# Editing a nanobody against a Chloroflexota PIN domain protein

The target is a PIN domain-containing protein from Chloroflexota, and the binder is a 123-residue nanobody. All structures and binding effects here are predicted by computer, and none is measured in a laboratory.

Target sequence: MPVKKVVLNASPLILLCNGDLSFILPELFPEIVVPEAVWQEIVNGSHLDLAAKIVPKLNWLKKVSILPAPDVIRWDLGVGETEVLSFALKYTEYTPVLDDMLAKKCAHSLDVHTMGTGTILILAKDRRLIESVEQSLRKLQSVGLWISEPIIQMLKRKAGE

Starting nanobody: QVQLVETGGGLVQAGGSLRLSCAASGSTFSISITGWFRQAPGKEREFVATIDWRGGSIYYADSVKGRFTISRDNGKNMVYLQMHSLKPEDTAIYYCAAPDVKSDSFFVPLRYWGQGTQVTVSS

Predicted starting complex, target first:
């Protein structure tokens, strides 16, 4: 069954907003939430960060509260990642969306399925919301994404490009 | 708490050289990836160069390849952009940018930005 509910970490939301791609999120997912720590991380960004200005205006984005789970706290992740995974652990209908490898390892150890920004772009292409995963990645590079060339090539292959 | 400061901008004749520097203050470990971006009057901000902490991978925009060199001082947590063969088209405010101090990721947003340093290349 397709993923319907997601809880977002800061990185995917910042990147999609900065790349003018945030519109794909409500097209892919009927319910999209962010924990308080993630929301604060984004809106307290620098004046040159477009996500800080865009995120408060997104009417489809819901802010949620969660008490950090001890099983996640022991991994010593960032505050936002801790709340994302604690929320997904408690509310199992939500898929956490995050890019950090330690956070993904934590999720795996707790049997929590995760999704990253790369997968979101592939889903968006499959639904014809974007023309090309590579074109989107190159746009993201121009606006402040760091990504290695081998990862771009791997995502191109997964997208059939 | 991370604050980035660019220095080294100024006025230079076409064909000349400048070296920009980016330093982080307020934290000794917050700057691990550094990107240089620029914004000319009336244009959108564009990518110039990046350097990666994990393996020293370097990537340049096509418009600056062969003319600009990004480098890092490992002991100072400083990053430099050495610019040669400058053209009037290189005139812009140059910004450095860096991520939060985070665990390893394949998708890293550059969230901290400096105030910028003006580079003006005259004919």
């Amino acid at each position: 069954m397709p993923v319907k509910k997601v809880v977002l970490n800061a990185s995917p939301l910042i990147l999609l907003c900065n790349g003018d791609l945030s519109f794909i999120l409500p097209e892919l997912f009927p319910e999209i939430v962010v924990p308080e720590a993630v929301w604060q991380e984004i809106v307290n960004g620098s004046h040159l960060d477009l996500a800080a200005k865009i995120v408060p205006k997104l009417n489809w984005l819901k802010k949620v509260s969660i008490l950090p789970a001890p099983d996640v706290i022991r991994w010593d992740l960032g505050v936002g990642e801790t709340e994302v995974l604690s929320f997904a652990l408690k509310y199992t209908e939500y898929t956490p969306v995050l890019d950090d490898m330690l956070a993904k390892k934590c999720a795996h150890s707790l049997d929590v399925h995760t999704m990253g920004t790369g997968t979101i772009l592939i889903l968006a292409k499959d639904r014809r919301l974007i023309e090309s995963v590579e074109q989107s990645l190159r746009k993201l590079q121009s606006v402040g994404l760091w990504i290695s060339e081998p990862i771009i090539q791997m995502l191109k292959r997964k997208a059939g490009e | 708490q991370v604050q980035l400061v660019e220095t080294g901008g100024g006025l230079v004749q076409a064909g000349g050289s400048l070296r920009l520097s980016c330093a982080a203050s307020g934290s000794t470990f917050s700057i691990s990836i550094t990107g240089w971006f620029r914004q000319a009057p009336g244009k959108e901000r564009e990518f110039v160069a990046t350097i990666d902490w994990r393996g020293g991978s370097i990537y340049y925009a096509d418009s600056v390849k062969g003319r600009f060199t990004i480098s890092r001082d490992n002991g100072k947590n400083m990053v430099y952009l050495q610019m040669h063969s400058l053209k009037p088209e290189d005139t812009a405010i140059y910004y450095c940018a860096a991520p939060d101090v985070k665990s390893d990721s394949f998708f890293v947003p550059l969230r901290y930005w400096g105030q910028g340093t003006q580079v003006t290349v005259s004919s």

Residues are numbered sequentially along each chain, without an antibody numbering scheme.

The starting design makes most of its contacts through CDR3. Its Phe107 sits in a largely hydrophobic pocket, while Val108 and Leu110 form backbone hydrogen bonds with target Trp146 and Gly144. Binder Arg111 makes a salt bridge with target Asp49. From CDR1 and CDR2, Ile33, Asp52 and Arg54 gather around target Trp146, and framework residues Phe37 and Phe47 rest against target Ser142.

Each variant is built on, and compared with, the best design so far, called the working design.

## F107Y

Binder Phe107 contacts target Leu15, Asp99, Thr117, Gly118, Leu137, Leu145, Ile147 and Leu155. In the F107Y variant, predicted recognition of the target is about equal to that of the working design, which stays as it is. Tyrosine keeps Asp99, Gly118, Ile147 and Leu155 and adds Ile151, suggesting that the ring can shift to accommodate a hydroxyl.

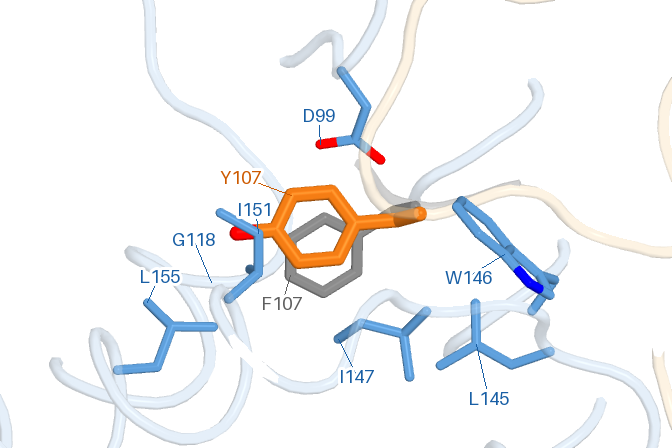
F107Y with target Asp99, Gly118, Ile147, Ile151 and Leu155, showing the old side chain in gray, the new one in orange and target residues in blue. Only one of the repeated predictions is pictured each time, with dashes for its possible hydrogen bonds; some don't hold up in repeat predictions, and the text doesn't count them.

## D52Y

Binder Asp52, in CDR2, lies against target Trp146. For D52Y, the predicted outcome is a loss of affinity, and the edit is dropped. The complex cannot be modelled with confidence, so any cause is a guess: the ring may crowd Trp146, or the acid may be missed.

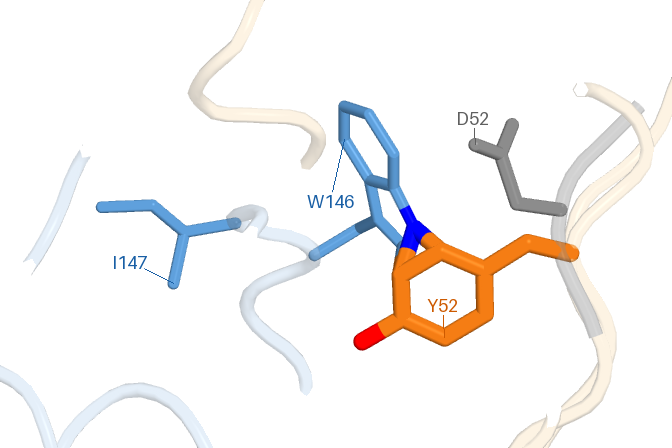
D52Y with target Trp146 and Ile147.

## S103D and F107L

In CDR3, Ser103 only grazes target Asp100, while Phe107 fills the pocket. When S103D and F107L are introduced, predicted binding holds about steady, and neither is kept. Asp103 remains at the margin. Leu107 retains target Asp99, Thr117, Leu145 and Ile147, and binder Leu110 gains contact with target Trp146. A smaller hydrophobic group seems adequate, although the two edits could offset each other.

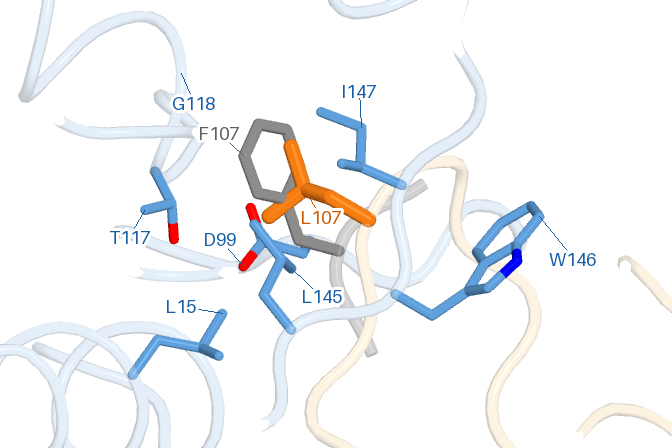
F107L with target Leu15, Asp99, Thr117, Leu145 and Ile147.

## F106R and F107G

Binder Phe106 rests on target Met101 and Ile151, next to Phe107 in its pocket. The model says F106R with F107G greatly weakens the interface, and the pair is discarded. No reliable pose emerges. Glycine would empty the pocket and arginine would bring charge to a nonpolar patch, but their effects cannot be separated.

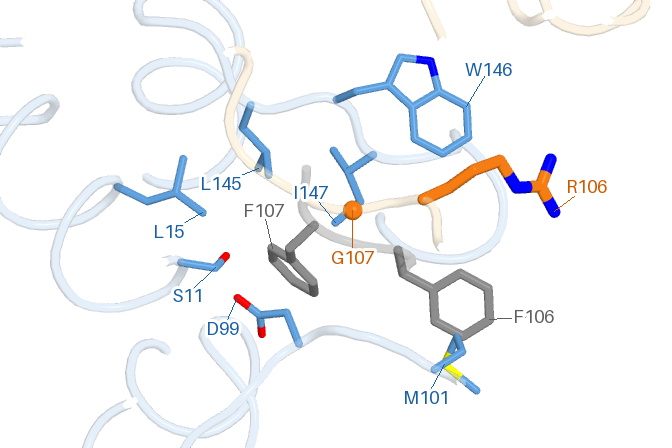
F106R and F107G with target Leu15, Asp99, Met101, Leu145 and Ile147.

## D52S

This edit replaces binder Asp52, beside target Trp146, with a small neutral residue. In the D52S variant, predicted recognition is poorer than in the working design, so aspartate stays. The pose is again uncertain. Because both a larger and a smaller neutral residue fall short, the carboxylate itself may matter.

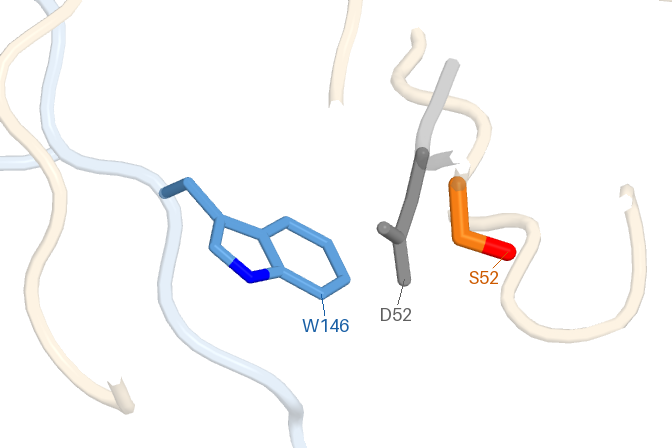
D52S with target Trp146.

## D52S and D104T

Binder Asp52 touches target Trp146, and Asp104 in CDR3 makes backbone hydrogen bonds to target Asp100 and Met101. For D52S with D104T, the prediction is lower affinity, and both are set aside. There is no dependable structure to inspect. D52S is unfavorable alone, so this says little about threonine at 104.

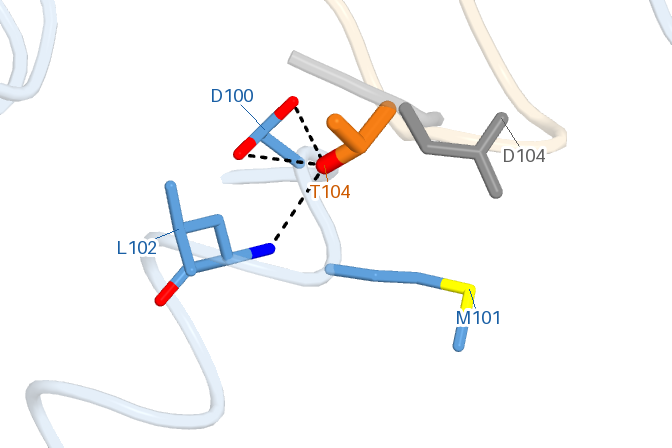
D104T with target Asp100, Met101 and Leu102.

## F106L

Binder Phe106 spans two helical target residues, Met101 and Ile151. When F106L is introduced, predicted binding is essentially unchanged, and the working design keeps phenylalanine. Leucine holds Ile151 but loses Met101, while binder Trp53 gains contact with target Trp146. An aromatic ring appears optional here.

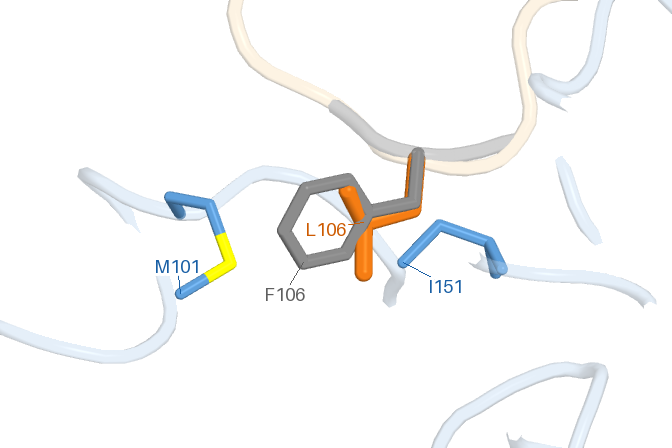
F106L with target Met101 and Ile151.

## F106V

Valine shortens the same binder side chain, over target Met101 and Ile151, still further. The model says F106V leaves the interface about as strong, and it is not adopted. Valine also reaches only Ile151, which suggests that modest nonpolar contact is enough.

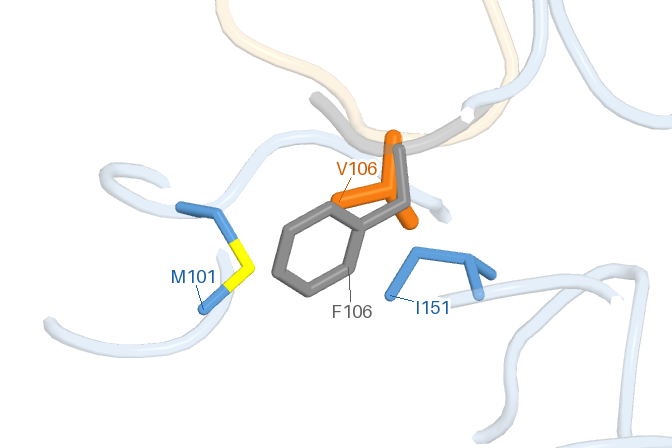
F106V with target Met101 and Ile151.

## D52I and R54F

Binder Asp52 and Arg54 both lean on target Trp146. In the D52I and R54F variant, predicted recognition is poorer, and neither edit goes forward. Ile52 still touches the tryptophan, but Phe54 finds no stable contact. Losing the arginine's contact, the acid or both could be responsible.

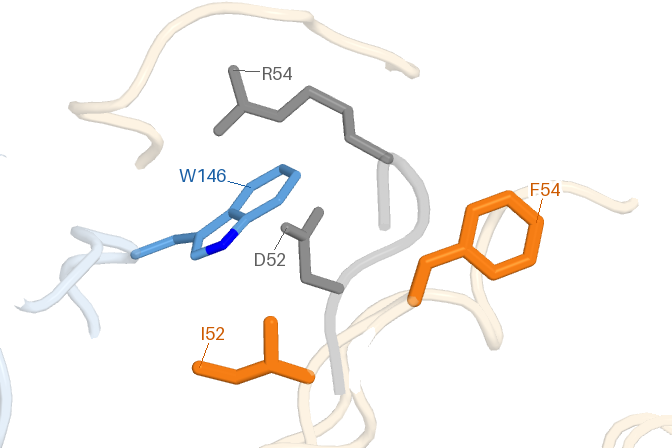
D52I and R54F with target Trp146.

## Y59F

Binder Tyr59, in CDR2, only brushes target Arg138 and Gln141. For Y59F, the predicted outcome is no real change in affinity, so tyrosine remains. Phenylalanine settles against target Glu149, and the missing hydroxyl apparently contributes little.

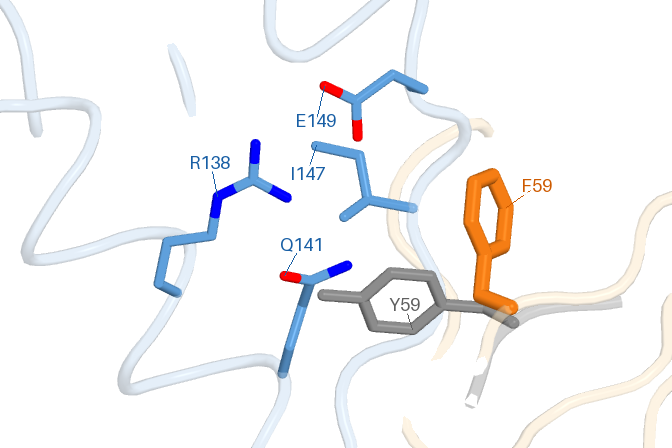
Y59F with target Arg138, Gln141 and Glu149.

## D104I

Binder Asp104 hydrogen-bonds through its backbone to target Asp100 and Met101. When D104I is introduced, predicted binding holds steady, and the working design is unchanged. Both bonds survive, which probably explains the tolerance for such a different side chain. Binder Asp100 also ceases to sit close to the like-charged target Glu41, with no evident net benefit.

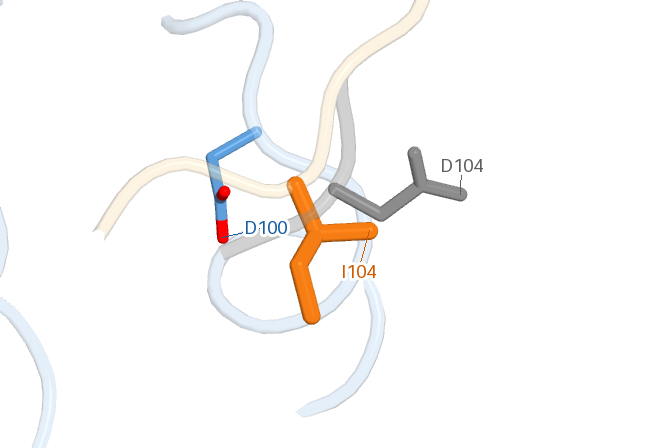
D104I with target Asp100.

## F107I

This edit swaps the pocket-filling ring of binder Phe107 for a branched aliphatic group. The model says F107I leaves the interface roughly as strong, and it is not carried forward. Isoleucine contacts target Asp99, Leu145, Ile147 and Ile151. As with leucine, partial hydrophobic filling seems sufficient.

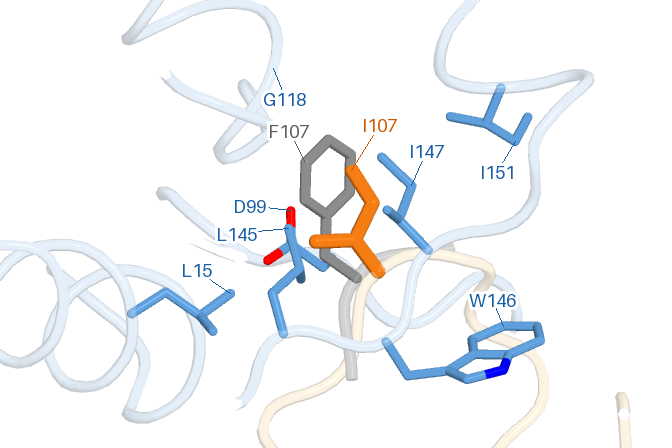
F107I with target Asp99, Leu145, Ile147 and Ile151.

## I33T and R54P

Binder Ile33 in CDR1 and Arg54 in CDR2 both contact target Trp146. In the I33T and R54P variant, predicted recognition is poorer, and the pair is rejected. The binder cannot be placed confidently. Threonine offers less nonpolar surface and proline may distort CDR2, so either could disturb the cluster around the tryptophan.

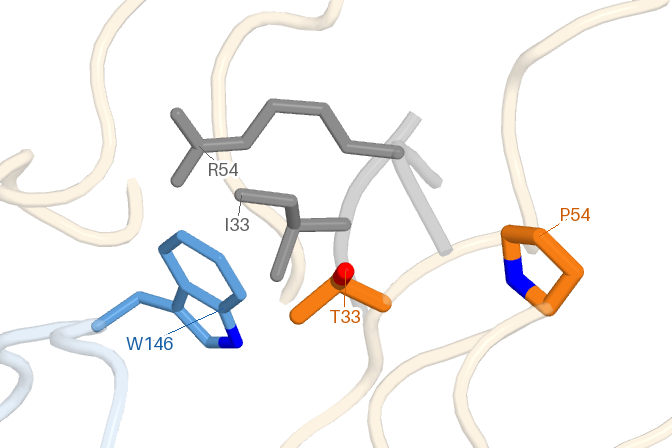
I33T and R54P with target Trp146.

## D104N and F107W

Binder Asp104 supplies backbone bonds to target Asp100 and Met101, and Phe107 occupies the pocket. For D104N with F107W, the prediction is a loss of affinity, and neither is retained. Tryptophan keeps the pocket contacts and adds a hydrogen bond to target Asp99. However, Asn104 loses its backbone bonds, and binder Pro109 leaves target Ser11. The larger ring may displace the loop, though asparagine could also contribute.

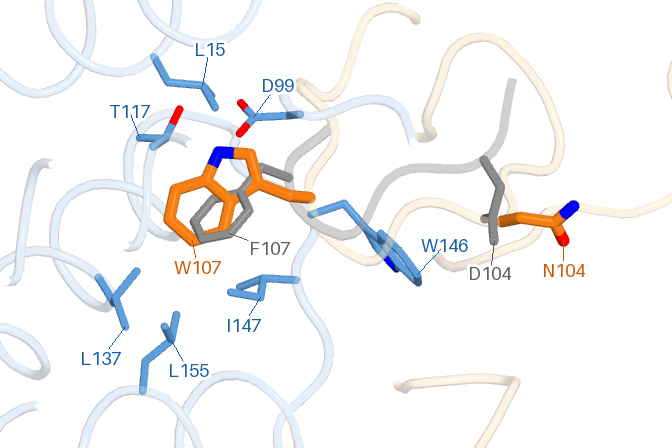
D104N and F107W with target Leu15, Asp99, Thr117, Leu137, Ile147 and Leu155.

## D52E and S103H

Binder Asp52 sits against target Trp146, while Ser103 has only marginal contact with target Asp100. When D52E and S103H are introduced, predicted binding improves, and this variant becomes the working design. Glu52 still touches Trp146 and His103 still only skims Asp100, so the contacts do not explain the gain. Glutamate fits the idea that 52 prefers an acid, but neither edit can be credited alone.

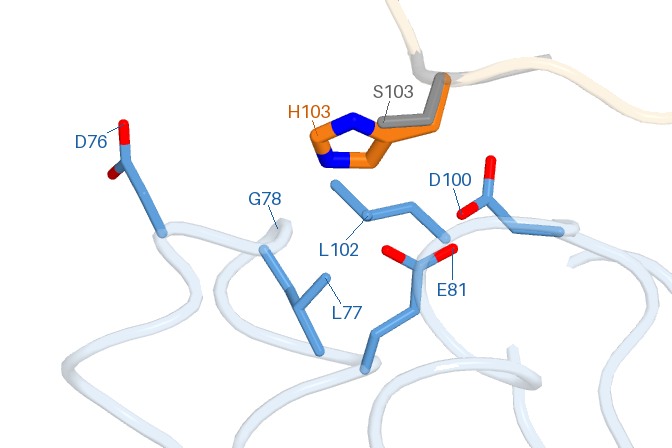
S103H with target Asp76, Leu77, Gly78, Glu81, Asp100 and Leu102.

## F107K

In the new working design, binder Phe107 contacts target Asp99, Thr117, Gly118, Leu137, Leu145, Ile147 and Leu155. The model says F107K severely weakens the interface, and it is discarded. No trustworthy pose is found. Even with Asp99 nearby, burying a charge among hydrophobic side chains is probably too costly.

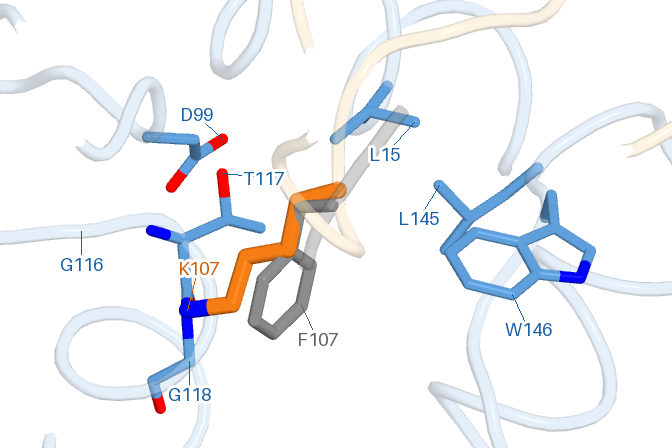
F107K with target Leu15, Asp99, Thr117, Gly118 and Leu145.

## F106Y and F107V

Binder Phe106 now touches target Ile151, and Phe107 remains in the pocket. In the F106Y and F107V variant, predicted recognition is poorer than in the working design, and both edits are dropped. Tyr106 keeps Ile151, but Val107 reaches only Asp99, Leu145 and Ile147. Valine may be too small for the pocket, although an effect of the tyrosine cannot be excluded.

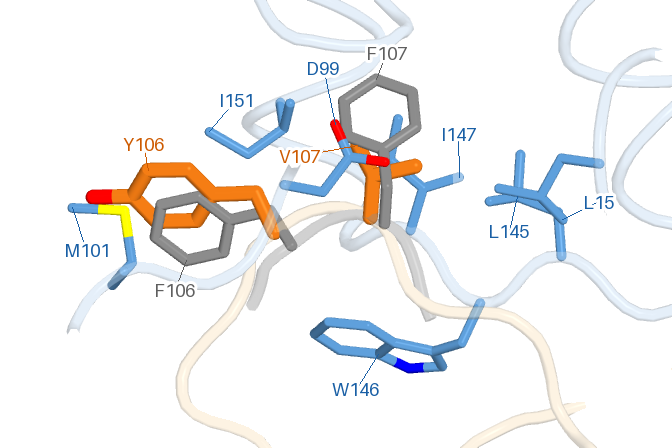
F106Y and F107V with target Asp99, Leu145, Ile147 and Ile151.

## V101R

Binder Val101, in CDR3, has no consistent contact with the target. For V101R, the predicted outcome is a large gain of affinity, and the edit joins the working design. Arginine lies against target Glu41 and forms salt bridges with both Glu41 and Glu81. Binder Gln1 and Asp100 also gain hydrogen bonds to target Ser46 and His47, respectively, while Phe107 loses target Leu137 and Trp113 loses target Leu48. The likely reason for the gain is that a long, positive side chain reaches an acidic patch that valine leaves unused.

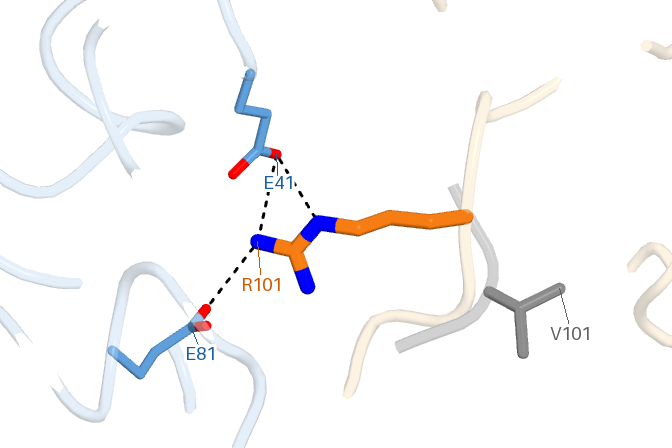
V101R with target Glu41 and Glu81.

## The final design

The best design carries D52E, V101R and S103H. It is predicted to bind far better than the starting nanobody, and its interface is modelled with confidence.

Final nanobody: QVQLVETGGGLVQAGGSLRLSCAASGSTFSISITGWFRQAPGKEREFVATIEWRGGSIYYADSVKGRFTISRDNGKNMVYLQMHSLKPEDTAIYYCAAPDRKHDSFFVPLRYWGQGTQVTVSS

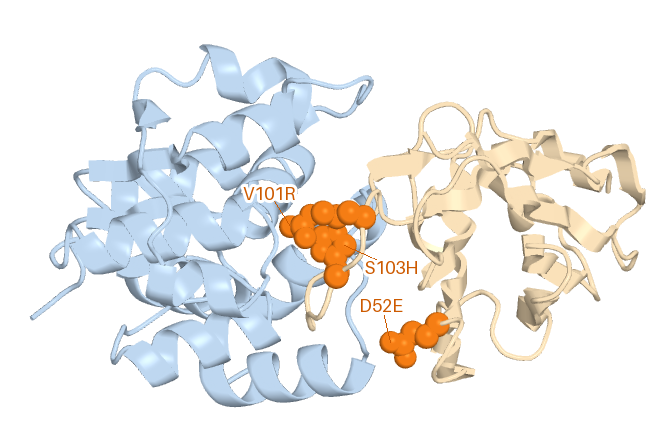
The final complex, with the target in pale blue, the binder in pale orange and the side chains that differ from the start as orange spheres.

## What this target wants from a binder

The predictions favor a sizeable, uncharged, largely hydrophobic side chain at binder position 107, in the pocket around target Leu145 and Ile147. Phenylalanine, tyrosine and isoleucine fare alike, as does leucine in a paired edit. Lysine is strongly disfavored, and glycine, valine and tryptophan appear only in pairs that lose ground.

They also favor arginine at binder position 101, facing target Glu41 and Glu81, which is the one gain traced to a single edit. Around target Trp146, they favor keeping binder Ile33 and Arg54 along with an acid at 52, since every variant with a neutral residue at 52 does worse. Glu52 and His103 are supported only as a pair.

Other binder positions allow more freedom: 106 accepts smaller hydrophobic residues, 59 does without its hydroxyl, and 104 accepts isoleucine with its backbone bonds intact. The backbone pairing of binder Val108 and Leu110 and the salt bridge from Arg111 to target Asp49 are present in both the starting and final designs, although no edit tests them. Overall, the predictions favor preserving this CDR3 arrangement and matching the acidic patch with positive charge, while avoiding a charged or empty pocket and disruption around target Trp146.